# Fitting a minibinder to an A/B barrel protein

How can a binder grip a surface that mixes charged and amide side chains with small hydrophobic ones? Polar groups need partners to replace the water they give up, while nonpolar patches need a close fit. The target here, a stress-response A/B barrel domain-containing protein from Pseudomonadota, poses both problems at one largely helical site.

Target sequence: MIRHVVLIRFRSDMSEAQISAIFNELHELEGRLPGLRAITSGRSKSPEKMERGYMHGFVADFDDWDALQAYQDDLQHQNVGAKLVASAESGKEGILCFDIEVIDRAD

Starting binder, 80 residues long: NPDDIDWESFDDREFLRALYAFMDEDQRRRFRRLFPSLFAGDEGAPFTEREQAQIALYRQIIRQYAALGLKNILAALFYI

In silico complex, binder last:
């Protein structure tokens, strides 16, 4: 399984409602893309306060690297990605992507 | 240097070729997968509807970056 982690430092003029609207568009990919298992999103409520301004994020889980590639190539996803970058502080500098290969576990 | 180019001055074929020239090997491999018609051997191969939609999206992203004064447009096309 591939876990795609994205942390965003949104511009200070972005409201929580605007941020939620972007994440809702991202959630529309669930059930449409083959091999996309789930997307979870939210705002940090960590009591450690070590976010370094990256207060929001999402995690997308994929069956394999081919499923992640199909997500990257998907136009609906790319349109949401464009909105994220346009809404991030300092463009791509306000976005941190982290992809890990994880062992599948029965929950 | 891609941030300083007047991308609107290019037709779609010139646009894609100019983008490709700035790409690294990994970006180029993905780009060739997205635009097989550009590399089909004949310079006149028409773009598919899927390729036309991808071109329109790339142009939209570049326009949005220019309007917001953002830098590094190639990363925006590939990193999310």
């Amino acid at each position: 399984m591939i876990r795609h982690v994205v942390l965003i430092r949104f511009r200070s003029d972005m409201s929580e409602a605007q941020i939620s609207a972007i994440f809702n568009e991202l959630h529309e990919l669930e059930g449409r893309l083959p091999g996309l298992r789930a997307i979870t999103s939210g705002r940090s409520k960590s009591p450690e306060k070590m976010e370094r301004g990256y207060m929001h994020g999402f995690v997308a889980d994929f069956d394999d690297w081919d499923a992640l590639q199909a997500y990257q190539d998907d136009l609906q996803h790319q349109n949401v990605g464009a909105k994220l970058v346009a809404s991030a502080e300092s463009g791509k500098e306000g976005i941190l992507c982290f992809d890990i290969e994880v062992i599948d576990r029965a929950d | 240097n891609p941030d300083d180019i007047d991308w609107e001055s290019f037709d779609d074929r010139e646009f894609l070729r100019a983008l490709y020239a700035f790409m690294d090997e990994d970006q180029r491999r993905r780009f060739r997968r997205l635009f097989p018609s550009l590399f089909a051997g004949d310079e006149g191969a028409p773009f598919t509807e899927r390729e036309q939609a991808q071109i329109a999206l790339y142009r939209q992203i570049i326009r949005q970056y220019a309007a917001l004064g953002l830098k590094n447009i190639l990363a925006a096309l590939f990193y999310i």

All structures and binding outcomes described here come from computation, and none has been measured. Each mutant is made from the running best and compared with it.

## The binder's C-terminus and first two helices

Q: What follows from changing I to T at position 80, the binder's last residue?

A: Predicted affinity is about the same, so the starting design remains the running best. Binder I80 rests against target G81, V85 and I95, and its backbone hydrogen-bonds to target H77. Threonine keeps that bond and the G81 contact, which suggests that the other contacts are dispensable in this setting.

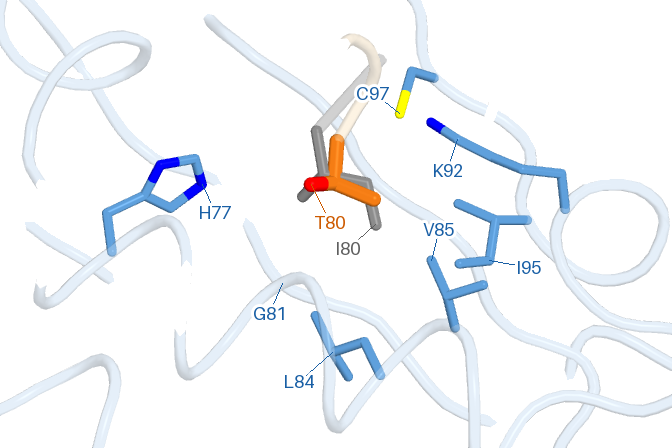
I to T at position 80, with the old side chain gray, the new one orange and target residues, including H77, G81, V85 and I95, blue. Only one of the repeated predictions is pictured each time, with dashes for its possible hydrogen bonds; the discussion ignores those that don't recur across predictions.

Q: How does Y to R at position 20, in binder helix 1, fare?

A: Predicted binding is stronger, and this mutant becomes the running best. Neither residue has a steady target contact, so the effect is probably indirect. Elsewhere, binder Y65 gains hydrogen bonds to the backbone of target A82 and A86, while binder L70 leaves target G91.

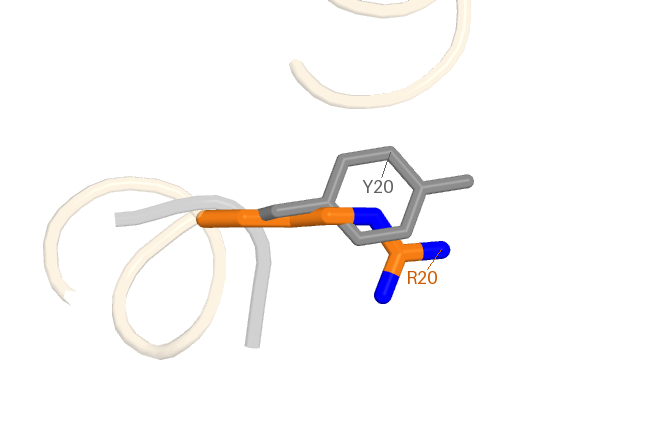
Y to R at position 20, with no target residue near enough to draw.

Q: What about F to Y at position 22, in the same helix?

A: Predicted affinity rises, and Y22 joins R20 in the running best. The added hydroxyl finds no steady partner on the target. Binder I80 gains contact with target Q78 and A82, and binder L68 replaces Y65 and L70 against target A86. A subtle change in how the helices sit may be responsible.

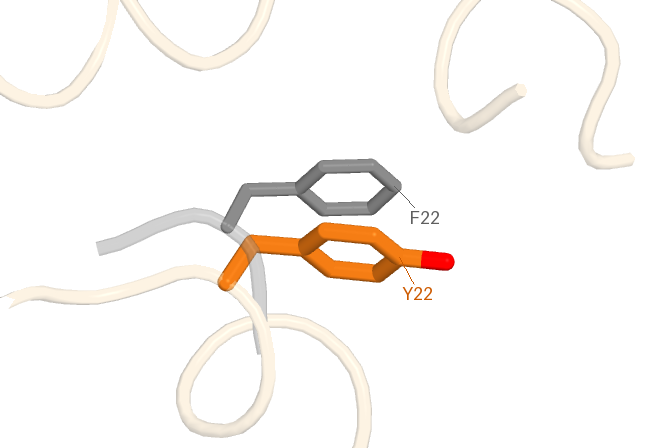
F to Y at position 22, with no target residue in drawing range.

Q: What is the effect of I to M at position 80?

A: Predicted binding is much weaker. Isoleucine now lies against target Q78, G81, A82 and V85, whereas methionine keeps only G81 and A82. Hydrophobicity alone seems insufficient: the compact, branched shape that isoleucine shares with threonine may fit better than a long, flexible chain.

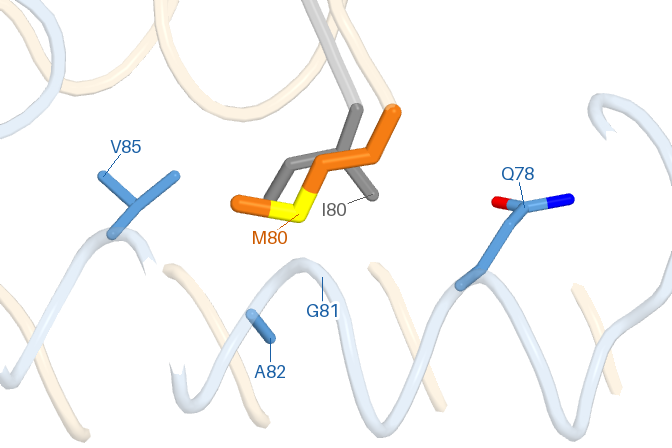
I to M at position 80, beside target Q78, G81, A82 and V85.

Q: What does R to A at position 29, in binder helix 2, do?

A: Predicted affinity falls sharply. Neither side chain holds a steady target contact, so direct interactions do not explain the loss. Farther away, binder L68 leaves target A86, and binder I80 leaves target Q78 and A82.

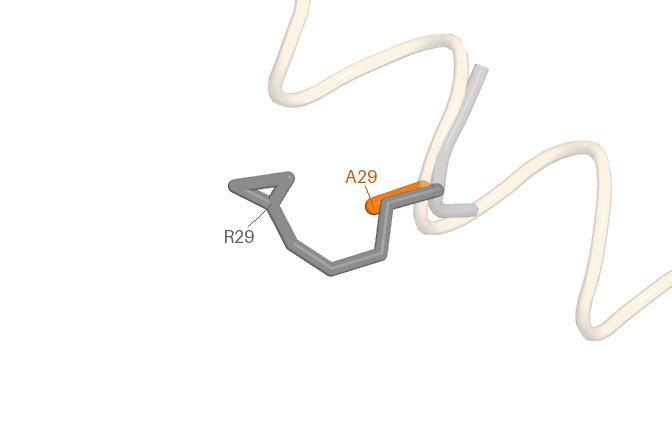
R to A at position 29, with no target residue close enough to show.

## Binder helix 3 and the tail, around target Q78

Q: How does Q to Y at position 54, in helix 3, fare?

A: The mutant has far weaker predicted binding. Glutamine touches target L75 and hydrogen-bonds to target Q78. Tyrosine touches both, but its hydrogen bond goes to the backbone of target D73, while binder Y58 bonds to Q78 instead. The bulky ring may disturb the wider fit, since binder L68, Y79 and I80 all lose contacts.

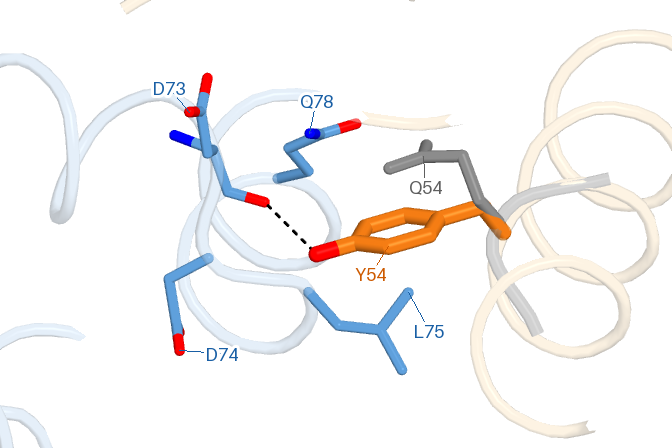
Q to Y at position 54, near target D73, L75 and Q78.

Q: What follows from I to N at position 80?

A: Predicted affinity falls. Asparagine gives up isoleucine's contacts with target Q78, G81, A82 and V85 and only grazes target Q72 and H77. In this pose, the amide seems to gain nothing that repays the lost packing.

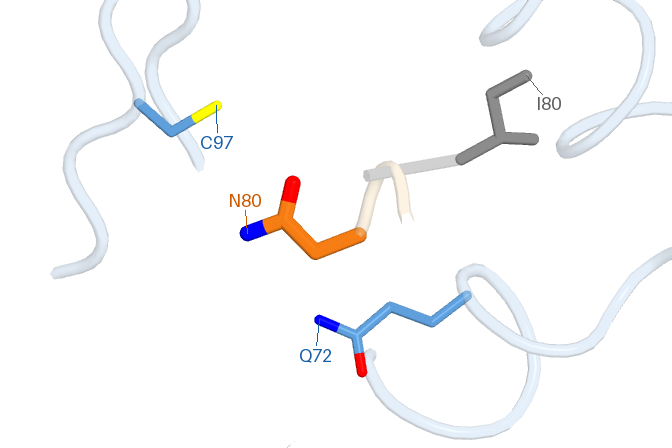
I to N at position 80, with the old binder laid onto the new pose, near target Q72 and C97.

Q: What happens when helix 3 takes A to E at position 53, Y to H at position 58 and Q to R at position 60 together?

A: Predicted binding is far weaker. The original residues only brush target L75, Q78 and N79, respectively. The mutant cannot be placed reliably on the target, and no single mutation can be blamed.

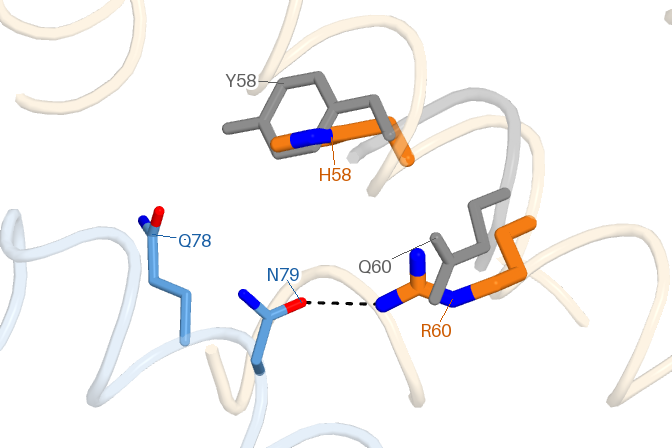
Q to R at position 60 and Y to H at position 58, near target Q78 and N79.

## Binder helix 2, facing target Q72 and D73

Q: What is the effect of L to A at position 34?

A: Predicted affinity falls steeply. Leucine leans on target D73, but alanine makes no steady contact, and binder R30 also loses its salt bridge to D73. A side chain with more reach may help hold this polar patch together.

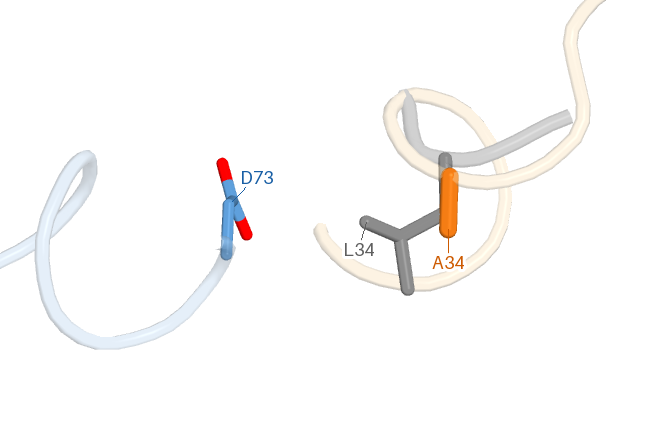
L to A at position 34, beside target D73.

Q: And L to N at position 34?

A: Predicted binding is again much weaker. Asparagine trades leucine's packing against target D73 for a hydrogen bond to it, while binder Y65, L68 and Y79 lose contacts elsewhere. A short, neutral amide apparently cannot make up for the lost fit.

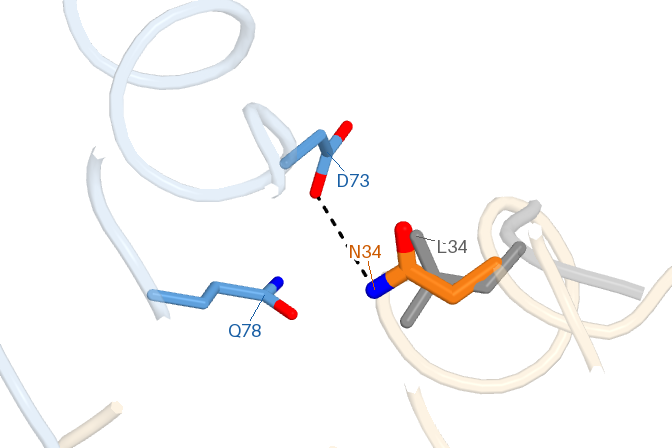
L to N at position 34, with target D73 and Q78.

Q: What does R to F at position 30 do?

A: There is a large fall in predicted affinity. Arginine forms a salt bridge with target D73 and hydrogen-bonds to the backbone of target Q72. Phenylalanine sits against Q72 but can make neither bond, which probably accounts for the loss.

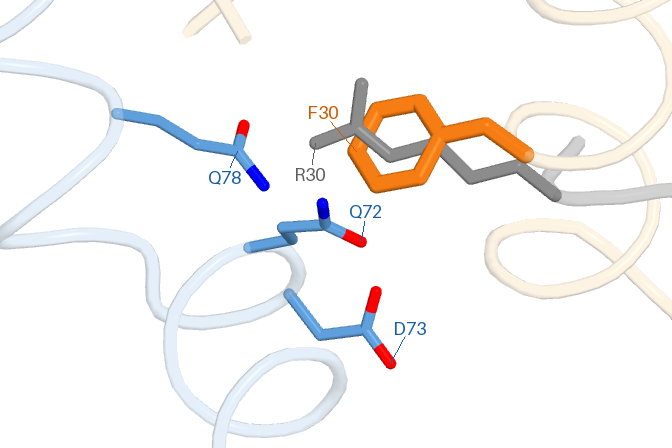
R to F at position 30, near target Q72, D73 and Q78.

## Across the target's helical face and neighbouring strands

Q: How does L to Q at position 57, in binder helix 3, fare?

A: Predicted binding becomes much weaker. Leucine nestles against target Q78, whereas glutamine only skims target L75, Q78 and N79. Even a polar target residue has methylene groups to cover, and leucine seems better suited to that job.

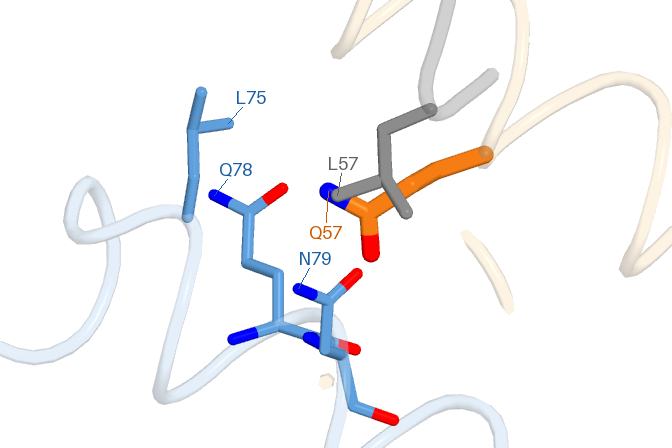
L to Q at position 57, beside target L75, Q78 and N79.

Q: What follows from Y to F at position 79, in the binder's tail?

A: Predicted affinity falls a long way. Tyrosine contacts target V85, K92 and C97, while phenylalanine meets target I95 instead, and neighbouring binder I80 loses target Q78 and A82. The hydroxyl may help position the tail, although it has no steady hydrogen bond to the target in the running best.

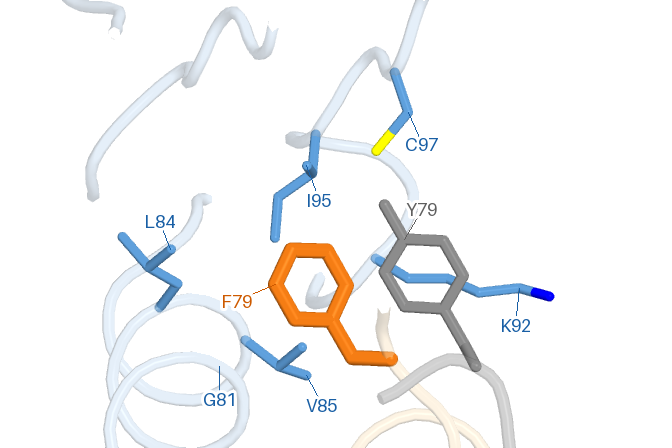
Y to F at position 79, among target V85, K92, I95 and C97.

Q: What results from combining R to K at position 33, R to V at position 50 and I to Y at position 80?

A: Predicted binding is far weaker. In the running best, binder R33 hydrogen-bonds to target Q69 and pairs with the charge of target D73, binder R50 bonds to the D73 backbone, and binder I80 lies by target G81. No dependable pose emerges for the mutant, so the mutations' effects cannot be separated.

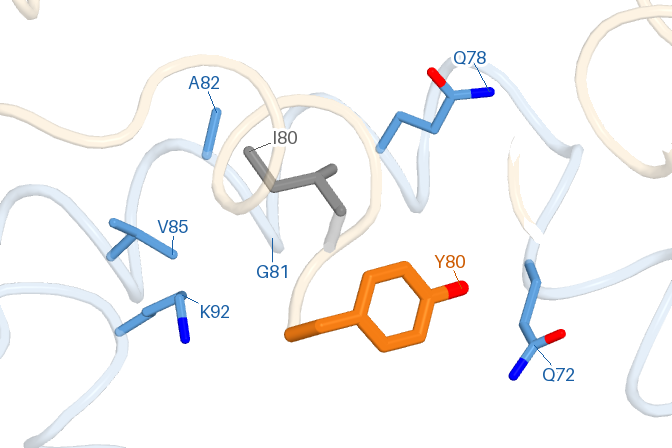
I to Y at position 80, with the mutant laid onto the earlier pose, near target Q78, G81, A82 and V85.

Q: What about R to K at position 30, L to K at position 57 and A to H at position 76 together?

A: Predicted affinity falls heavily. These mutations replace the arginine bonded to target Q72 and D73, put a charge where leucine meets target Q78, and enlarge a helix 4 residue that lightly touches target V85 and K92. Any of them could matter, but the mutant's placement is too uncertain to tell.

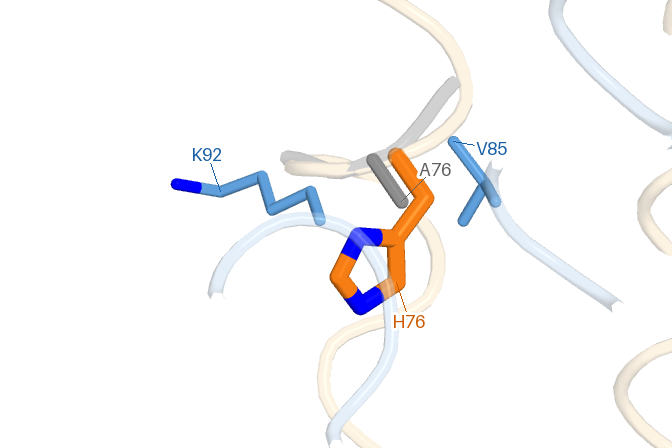
A to H at position 76, with the mutant laid onto the earlier pose, beside target V85 and K92.

Q: What is the effect of L to S at position 68, in binder helix 3?

A: Much weaker binding is predicted. Leucine covers target A86, while the small, polar serine has no steady contact. Binder Y65 and L70 move against A86 but apparently cannot compensate, and the binder's tail loses contacts too.

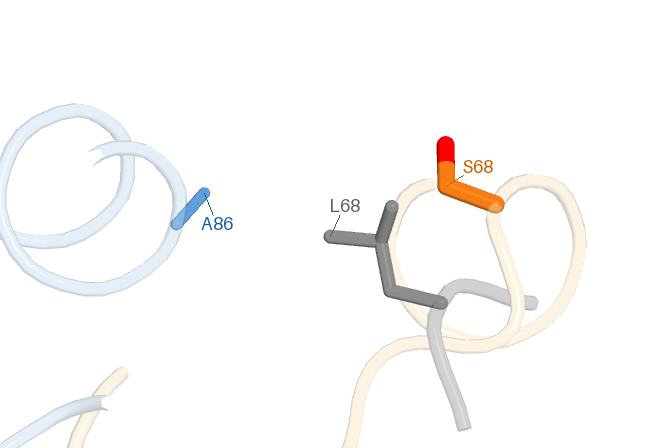
L to S at position 68, beside target A86.

Q: What results from combining L to R at position 34, N to D at position 72 and I to N at position 80?

A: Predicted affinity rises, and this mutant becomes the running best. The binder shifts on the target. Where leucine only leaned on target D73, binder R34 adds a salt bridge to it and a hydrogen bond to the backbone of target Q72. Binder R30 gives up those same bonds and forms a different hydrogen bond to Q72.

In helix 4, binder position 72 previously had no steady contact. As aspartate, it meets target V85, G91 and K92 and bonds to the K92 backbone. Binder N80 exchanges isoleucine's packing for hydrogen bonds from its own backbone to target H4, Y71 and H77. Since N80 alone lowers predicted affinity, its effect probably depends on its companions or the new pose, and no one mutation can take the credit.

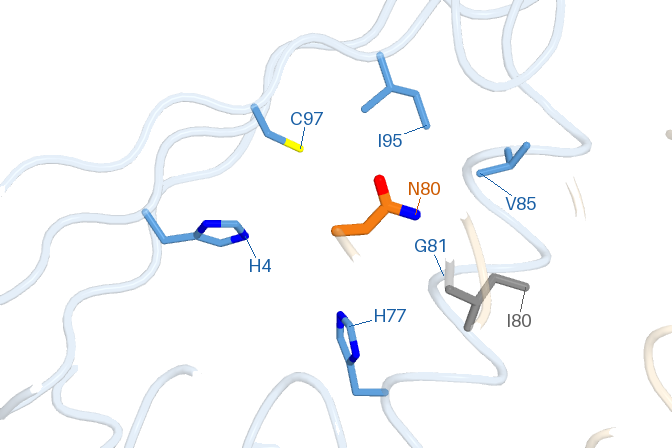
I to N at position 80, with the old binder laid onto the new pose, near target H4, H77, G81 and V85.

## The whole interface

The last mutant is the best design overall, carrying R20, Y22, R34, D72 and N80. Its predicted binding is far stronger than the starting design's, and its interface is modelled with confidence.

Final sequence: NPDDIDWESFDDREFLRALRAYMDEDQRRRFRRRFPSLFAGDEGAPFTEREQAQIALYRQIIRQYAALGLKDILAALFYN

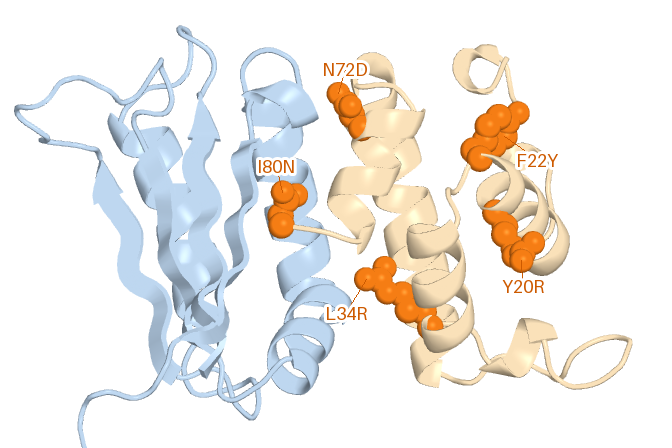
The final complex, with the target pale blue, the binder pale orange and side chains that differ from the start as orange spheres.

At the polar patch of target Q69, Q72 and D73, the predictions favor arginines at binder positions 30, 33 and 34. Along the adjoining helical surface, they favor binder Q54 hydrogen-bonding to target Q78, with binder L57, I61, Y65 and L68 supplying nonpolar and aromatic cover from target L75 to A86. Binder D72, A75 and A76 fit around target V85 and K92. Position 80 depends on context: a compact, branched side chain suits the earlier pose, while asparagine bonds through its backbone in the shifted one.

The predictions also favor keeping binder R20, Y22, R29 and Y79, although none has a steady target contact in the final complex. Judged in the earlier pose, the changes to avoid are alanine or asparagine at position 34, aromatic rings at 30 or 54, polar replacements for the leucines at 57 and 68, and methionine at 80.